Fitting a nanobody to a CATRA system-associated protein

A protein surface that mixes oily and charged groups asks two things of a binder: cover the nonpolar side chains, and offer the polar ones something in exchange for the water they lose. This site on a CATRA system-associated protein from Streptomycetaceae poses that problem, with tryptophan, leucine and proline lying among aspartates, an arginine and a histidine. All structures and binding outcomes here are computed rather than measured.

The target sequence: MAGVDVHVVLTTLENLGGWRMRDDRAWWEVGTALDELRVAVDRDDRDALRAAHRALAFLTPGGARAEPGPAGIPPHLRAQRDLLLNDLAALAAEEAAGDVRHGDSGR

The starting nanobody: QVQLQESGGGLVQPGGSLRLSCAASGDDVSRYDLGWYRQSPGKQRELVATISHGGVASHVYSVKGRFTISRENAKNAWYLQMNSLKPEDTGVYYCHAYDTRDNDSWGQGTQVTVSS

Computed backbone of the complex, before any changes:
Amino acid sequence: MAGVDVHVVLTTLENLGGWRMRDDRAWWEVGTALDELRVAVDRDDRDALRAAHRALAFLTPGGARAEPGPAGIPPHLRAQRDLLLNDLAALAAEEAAGDVRHGDSGR
Amino acid sequence: QVQLQESGGGLVQPGGSLRLSCAASGDDVSRYDLGWYRQSPGKQRELVATISHGGVASHVYSVKGRFTISRENAKNAWYLQMNSLKPEDTGVYYCHAYDTRDNDSWGQGTQVTVSS
């Protein structure tokens, strides 16, 4: 469960680097979702992580709520995304190691 | 158009501390995403820390726990508190401000040198 949620967040963050948004206001909304992810990761709050990820995924260009456009990811948001990727990849690795020991040992 | 000026750089021994300040004028930065970048000799300019318009800070792994970005909207300023400085922190530090109109603003840079 936890590993699947982190993997989904990682995939969304990887795809974010290629998003094209309508304008800078749309990127402002993405920045707000990235802030929520940052806070959730720092607090180790898995419910907040899922909620922040839903908010970010909802902003995906070309979906029901967001039209694609010419604006690529601003450099500072790319940097924030990269920091989240690093932290979440480390979290996923820690959880996989822990889950293997607990689950496999119990058979 | 916002104008940015760094201060607080200097020479310090390993383990020491410095506090960088960025003063902005020409616009109110309370709605800006703010940051600090650095450029070491022979390397590309790299992010050190950001603090969003919502007040959420992020730091690169190499400085996490040692550096703290903060903002003081009432003074139109933000800061980088640098503790436990290492020689690899040496470089020119630039403050950065980004607004919703895709308008990047950069300071001129302040030198930080950490040497034994």

Numbering runs sequentially along each chain, without an antibody scheme. At the start, the binder's CDR1 loop reaches target His76, CDR2 meets target Trp28, Asp35, Arg38 and Val39, and CDR3 touches target Asp24, Trp28 and His76. Each trial mutates the running best, initially this nanobody.

Trial 1 makes p.Asp99Tyr + p.Arg101Trp in CDR3, where neither old residue has a steady target contact. The variant ranks higher and becomes the running best. Tyr99 rests against target Trp28, while Trp101 meets target Pro74 and forms a backbone hydrogen bond with target Asp24. Trading two idle charges for rings probably buries more nonpolar surface, though their contributions cannot be separated.

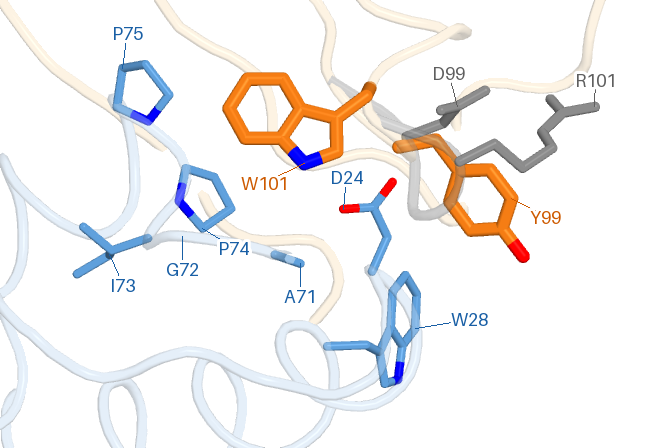
The p.Asp99Tyr + p.Arg101Trp sites, with the old binder overlaid on the new pose, old side chains gray, new ones orange, and target residues including Asp24, Trp28 and Pro74 blue. Each close-up shows one of several predicted models, with close polar atoms joined by dashes; the text follows the consensus of the predictions, so the two can differ.

Trial 2 brings p.Gly54Gln + p.Ser58Asn to CDR2. Gly54 only grazes target Asp35, and Ser58 brushes target Arg38 and Leu83. This design is predicted to bind better, so both mutations stay. Gln54 hydrogen-bonds to target Asp35, and Asn58 settles against target Arg38, Gln80 and Leu83. The longer amides seem to bridge gaps while suiting polar neighbors.

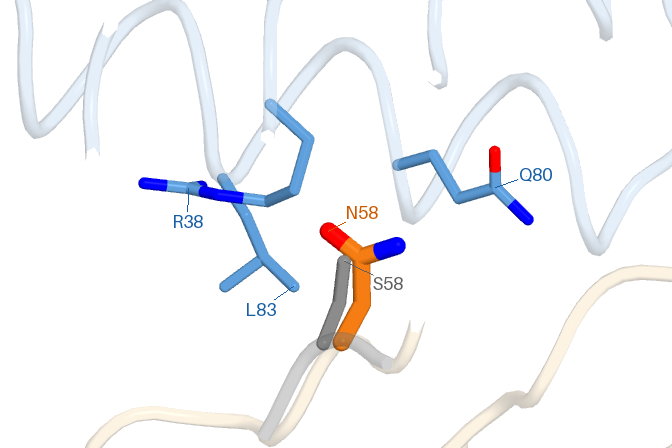
The p.Ser58Asn site with target Arg38, Gln80 and Leu83.

Trial 3 is p.Val56Asp + p.Tyr99Phe. Val56 lies against target Asp35, Arg38 and Val39, and Tyr99 against target Trp28. The pair ranks far lower and is dropped. No reliable pose emerges, but a carboxylate beside target Asp35 could plausibly be repelled.

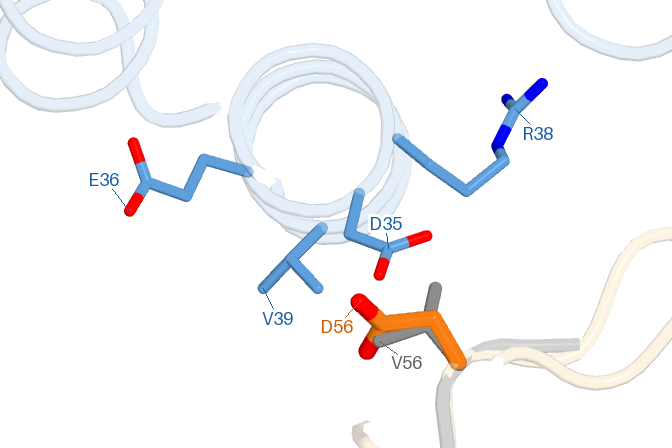
The p.Val56Asp site, overlaid on the earlier pose, with target Asp35, Glu36, Arg38 and Val39.

Trial 4 tests p.Ala57Val + p.Asn58Leu. Ala57 skims target Arg38, which Asn58 contacts along with target Gln80 and Leu83. Predicted binding is worse, and the running best stands. Val57 has no steady partner, and Leu58 keeps two neighbors but loses the arginine, which may prefer a polar amide.

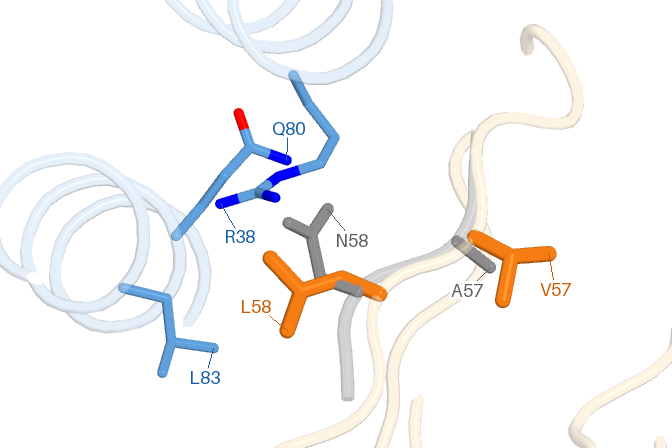
The p.Ala57Val + p.Asn58Leu sites with target Arg38, Gln80 and Leu83.

Trial 5 changes CDR1 with p.Arg31Trp + p.Asp33Tyr. Arg31 lightly touches target Trp28, while Asp33 sits against target His76 and hydrogen-bonds to it. The variant ranks lower and is set aside. Trp31 finds no lasting contact, and Tyr33 touches target His76 and Leu77 without the hydrogen bond, suggesting that bulk is a poor substitute.

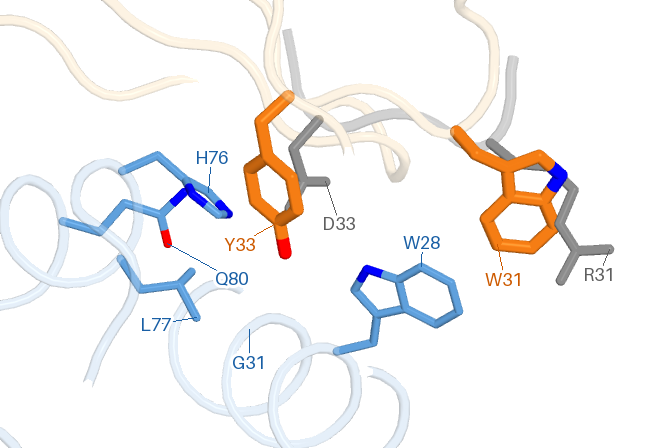
The p.Arg31Trp + p.Asp33Tyr sites with target Trp28, His76 and Leu77.

Trial 6, p.Tyr32Asp + p.Asp33Phe, replaces the same aspartate and a tyrosine that grazes target Trp28. It is predicted to bind worse and is not kept. Asp32 has no steady contact, Phe33 meets target His76 and Gln80, and the pose shifts. Phenylalanine cannot supply the aspartate's hydrogen bond, a likely cost.

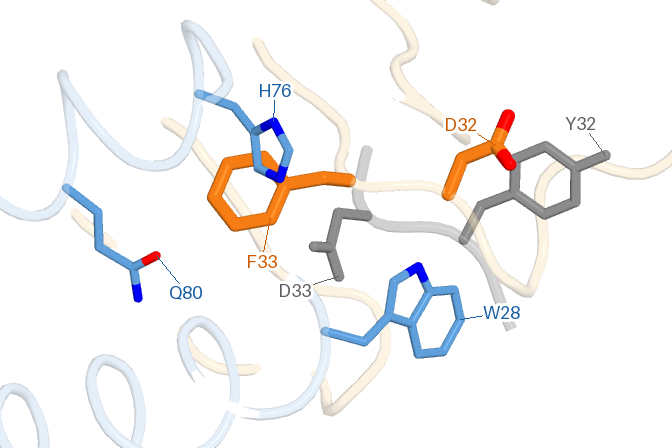
The p.Tyr32Asp + p.Asp33Phe sites with target Trp28, His76 and Gln80.

Trial 7 combines p.Tyr32Ile + p.Val56Met, altering the light touch on target Trp28 and the packing against target Asp35, Arg38 and Val39. The result ranks far lower and is discarded. There is no trustworthy pose to inspect, though methionine may be too long for the valine's space.

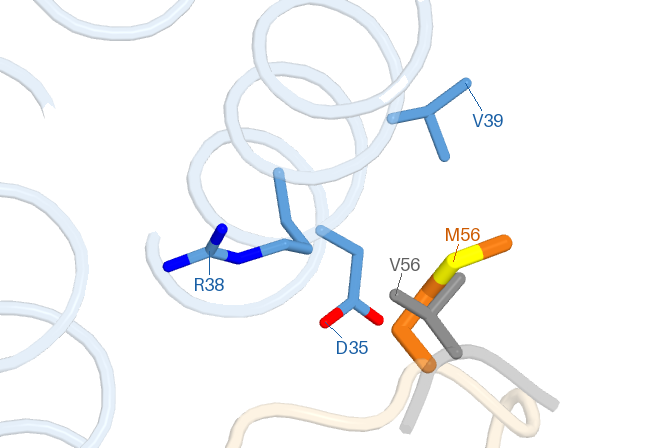
The p.Val56Met site with target Asp35, Arg38 and Val39.

Trial 8 makes p.Ser52Leu + p.Trp101Phe. Ser52 hydrogen-bonds to target Asp35, and in the running best Trp101 bonds to target Asp24 and touches target Ala71. Predicted binding is far worse, so neither stays. The pose is uncertain, but both side chains lose a hydrogen-bond donor, and either loss could matter.

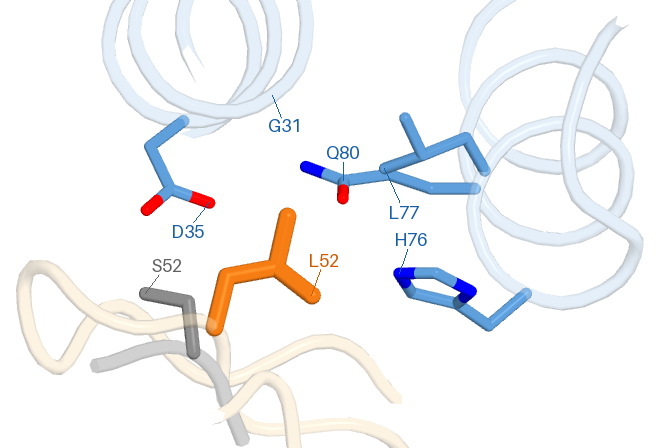
The p.Ser52Leu site with target Asp35, His76, Leu77 and Gln80.

In trial 9, p.Asp33Gln + p.Val56His replaces the partner of target His76 and the valine beside target Asp35, Arg38 and Val39. This variant ranks far lower and is dropped. It cannot be placed with confidence; a crowded ring at 56 or the missing charge at 33 might be responsible.

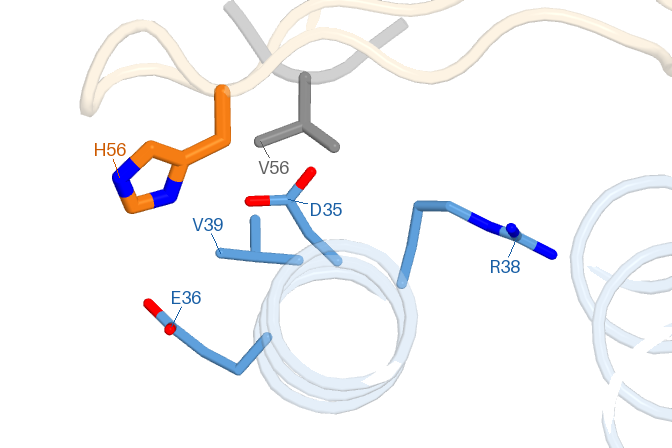
The p.Val56His site with target Asp35, Glu36, Arg38 and Val39.

Trial 10 tries p.Tyr32Thr + p.Ala57Tyr, at positions that just brush target Trp28 and Arg38, respectively. It ranks lower, leaving the running best unchanged. The new residues touch just as lightly, and although contacts rearrange elsewhere, they offer no clear explanation.

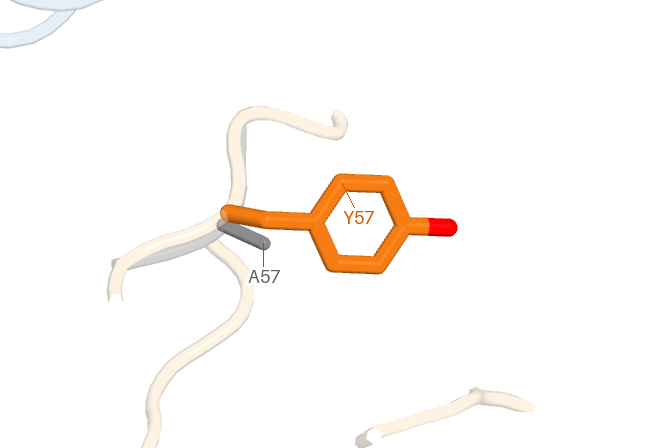
The p.Ala57Tyr site, with no target residue close enough to draw.

Trial 11 is p.Thr100Ser + p.Asp104Gln in CDR3. Thr100 now grazes target Asp24, and Asp104 has no steady contact. The design is predicted to bind better and becomes the running best. Ser100 fits against target Asp24, although binder Trp101 loses a hydrogen bond to that residue, and Gln104 remains unengaged. The smaller serine may approach more easily, or shedding a negative charge may help near an acidic surface.

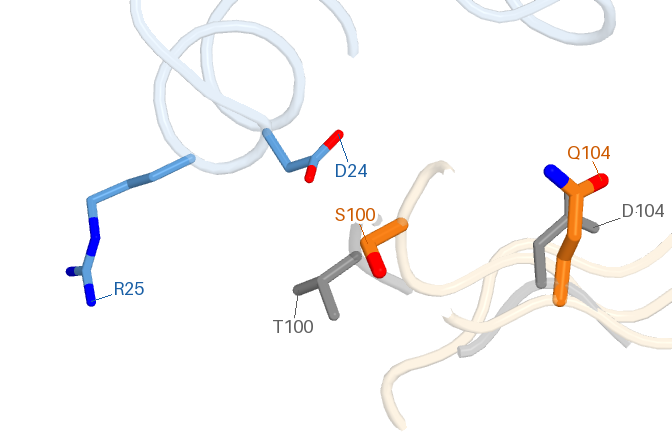
The p.Thr100Ser + p.Asp104Gln sites with target Asp24 and Arg25.

Trial 12 pairs p.Ser52Asn + p.Tyr98Phe. Ser52 bonds to target Asp35, while Tyr98 lies on target Pro74 and His76. The pair ranks far lower and is not kept. No dependable pose results, as with the earlier leucine at 52, hinting that this position has little spare room.

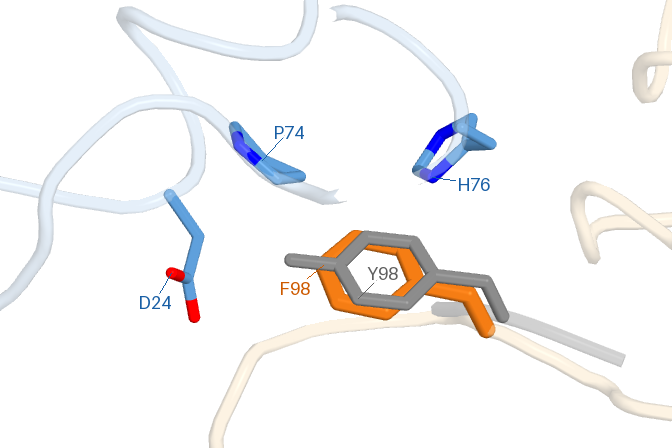
The p.Tyr98Phe site with target Asp24, Pro74 and His76.

Trial 13 makes p.Asn58Ala + p.Tyr99Leu. Asn58 by now hydrogen-bonds to target Arg38 besides touching target Gln80 and Leu83, and Tyr99 meets target Trp28 through packing and a backbone hydrogen bond. Predicted binding is worse, and both mutations are dropped. Ala58 only skims target Leu83 and Leu99 holds no steady contact, so lost coverage is the likely cause.

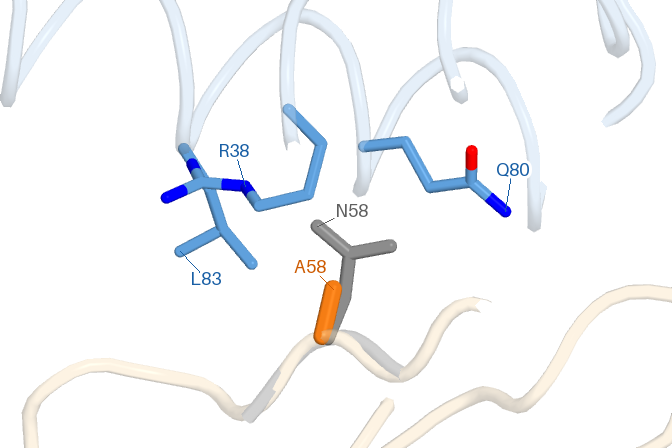
The p.Asn58Ala site with target Arg38, Gln80 and Leu83.

Trial 14, p.Asn58His + p.Tyr98Leu, changes that same asparagine and the ring on target Pro74 and His76. It ranks far lower and is set aside. Without a credible pose the reason is uncertain: histidine may fit poorly beside target Arg38, or leucine may not replace a flat ring.

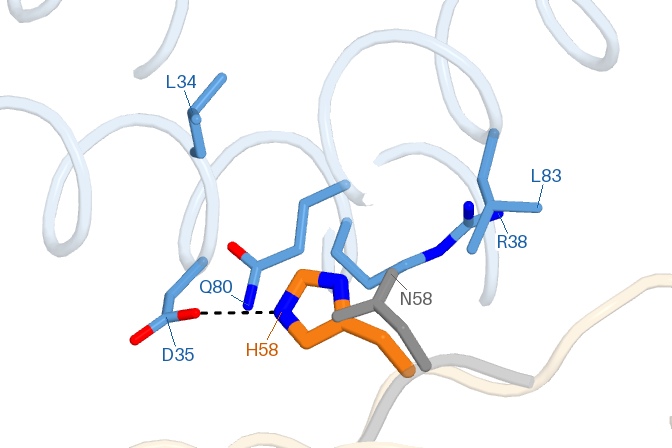
The p.Asn58His site with target Asp35, Arg38, Gln80 and Leu83.

Trial 15 applies p.Arg31Pro + p.Asp33Glu to the residues grazing target Trp28 and bonding to target His76. The variant is predicted to bind far worse and is discarded. Pro31 still grazes the tryptophan, while Glu33 touches the histidine without a hydrogen bond. Charge alone seems insufficient at 33, though proline could also distort the loop.

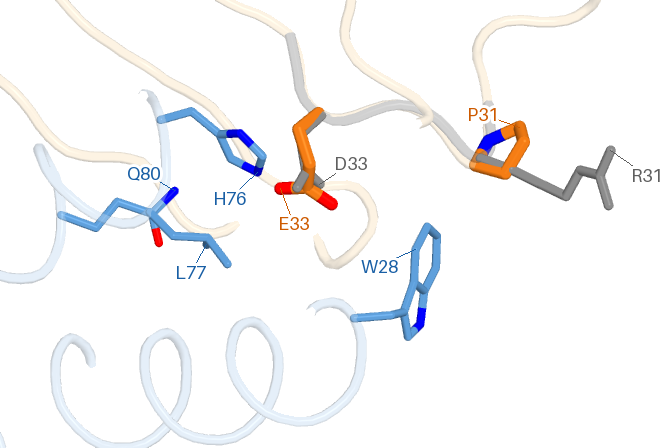
The p.Arg31Pro + p.Asp33Glu sites with target Trp28, His76, Leu77 and Gln80.

Trial 16 uses p.Tyr32Ala + p.Asp33Gly, again at a light contact with target Trp28 and the bond to target His76. It ranks far lower, and the running best holds. Ala32 has no steady contact and Gly33 scarcely reaches the histidine. Removing these side chains probably sacrifices loop support as well as the hydrogen bond.

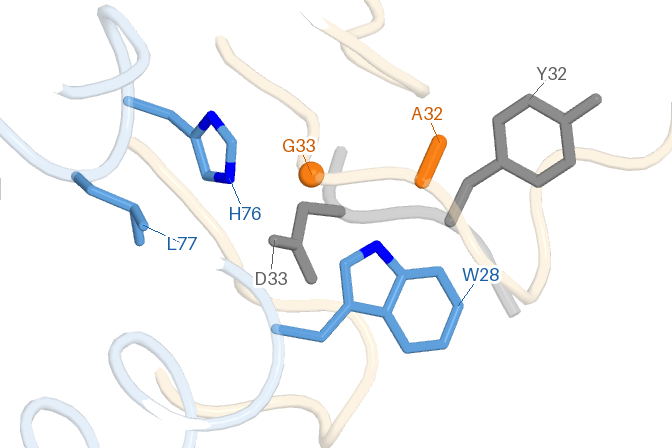
The p.Tyr32Ala + p.Asp33Gly sites with target Trp28, His76 and Leu77.

Trial 17 tests p.His53Trp + p.Tyr98Phe. His53 rests on target Trp28, and Tyr98 on target Pro74 and His76. The design ranks higher, and both mutations carry forward. The new rings keep those partners. Elsewhere, binder Tyr61 gains a hydrogen bond to the backbone of target Leu83, binder Trp101 meets target Gly72, and binder Tyr99 stops packing against target Trp28. The larger Trp53 may cover that tryptophan better. Since Phe98 is tolerated here, Asn52 looks the likelier problem in trial 12.

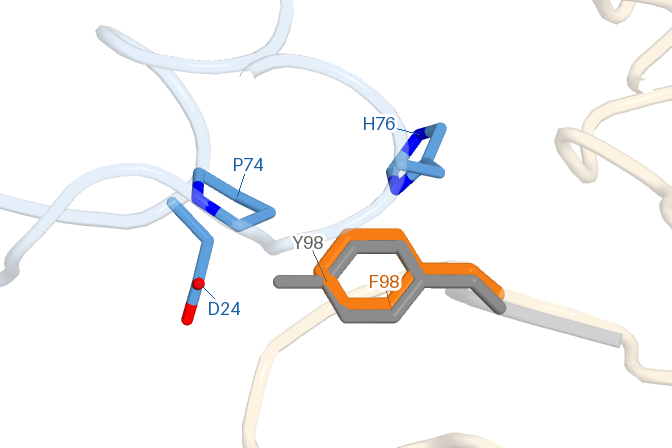
The p.Tyr98Phe site with target Asp24, Pro74 and His76.

Trial 18 makes p.Asp33Gln + p.Thr50Ser, whose old residues hydrogen-bond to target His76 and Gln80, respectively. Predicted binding is far worse, so neither is kept. Gln33 still touches the histidine, Ser50 has no steady contact, and both hydrogen bonds vanish, which probably explains the drop.

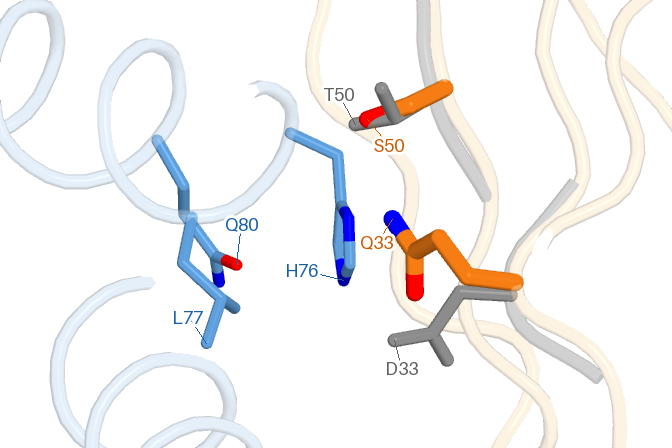
The p.Asp33Gln + p.Thr50Ser sites with target His76, Leu77 and Gln80.

The overall best is the design from trial 17, which carries the mutations of trials 1, 2, 11 and 17. It ranks far higher than the start, and its interface is predicted with confidence.

Its sequence: QVQLQESGGGLVQPGGSLRLSCAASGDDVSRYDLGWYRQSPGKQRELVATISWQGVANHVYSVKGRFTISRENAKNAWYLQMNSLKPEDTGVYYCHAFYSWDNQSWGQGTQVTVSS

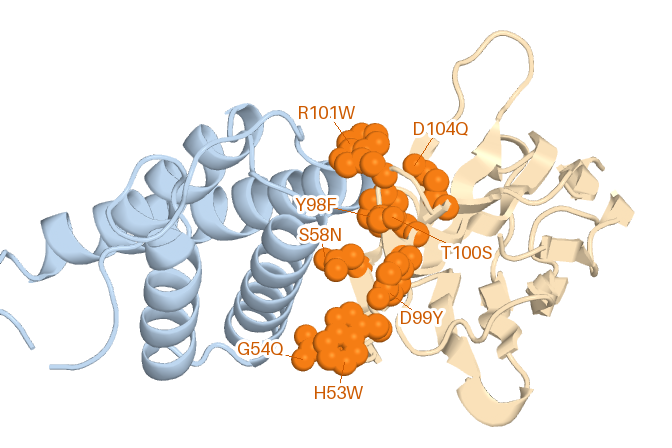
The whole final complex, with the target pale blue, the binder pale orange and side chains that differ from the start as orange spheres.

For this target, the predictions favor polar side chains of closely matched length: binder Asp33 for target His76, Thr50 for target Gln80, Ser52 and Gln54 for target Asp35, and Asn58 for target Arg38. Around them they favor aromatic cover, with Trp53 on target Trp28, Phe98 on target Pro74 and His76, and Trp101 along the target loop at Gly72 and Pro74. Compact Val56 fits beside target Val39, small Ser100 meets target Asp24, and framework Tyr61 reaches target Leu83 and Asp87.

The predictions argue against replacing binder Asp33, enlarging Ser52, putting charge or bulk at 56, or giving up the amide at 58. Because the mutations came in pairs, these preferences are inferred from recurring patterns and are not isolated effects.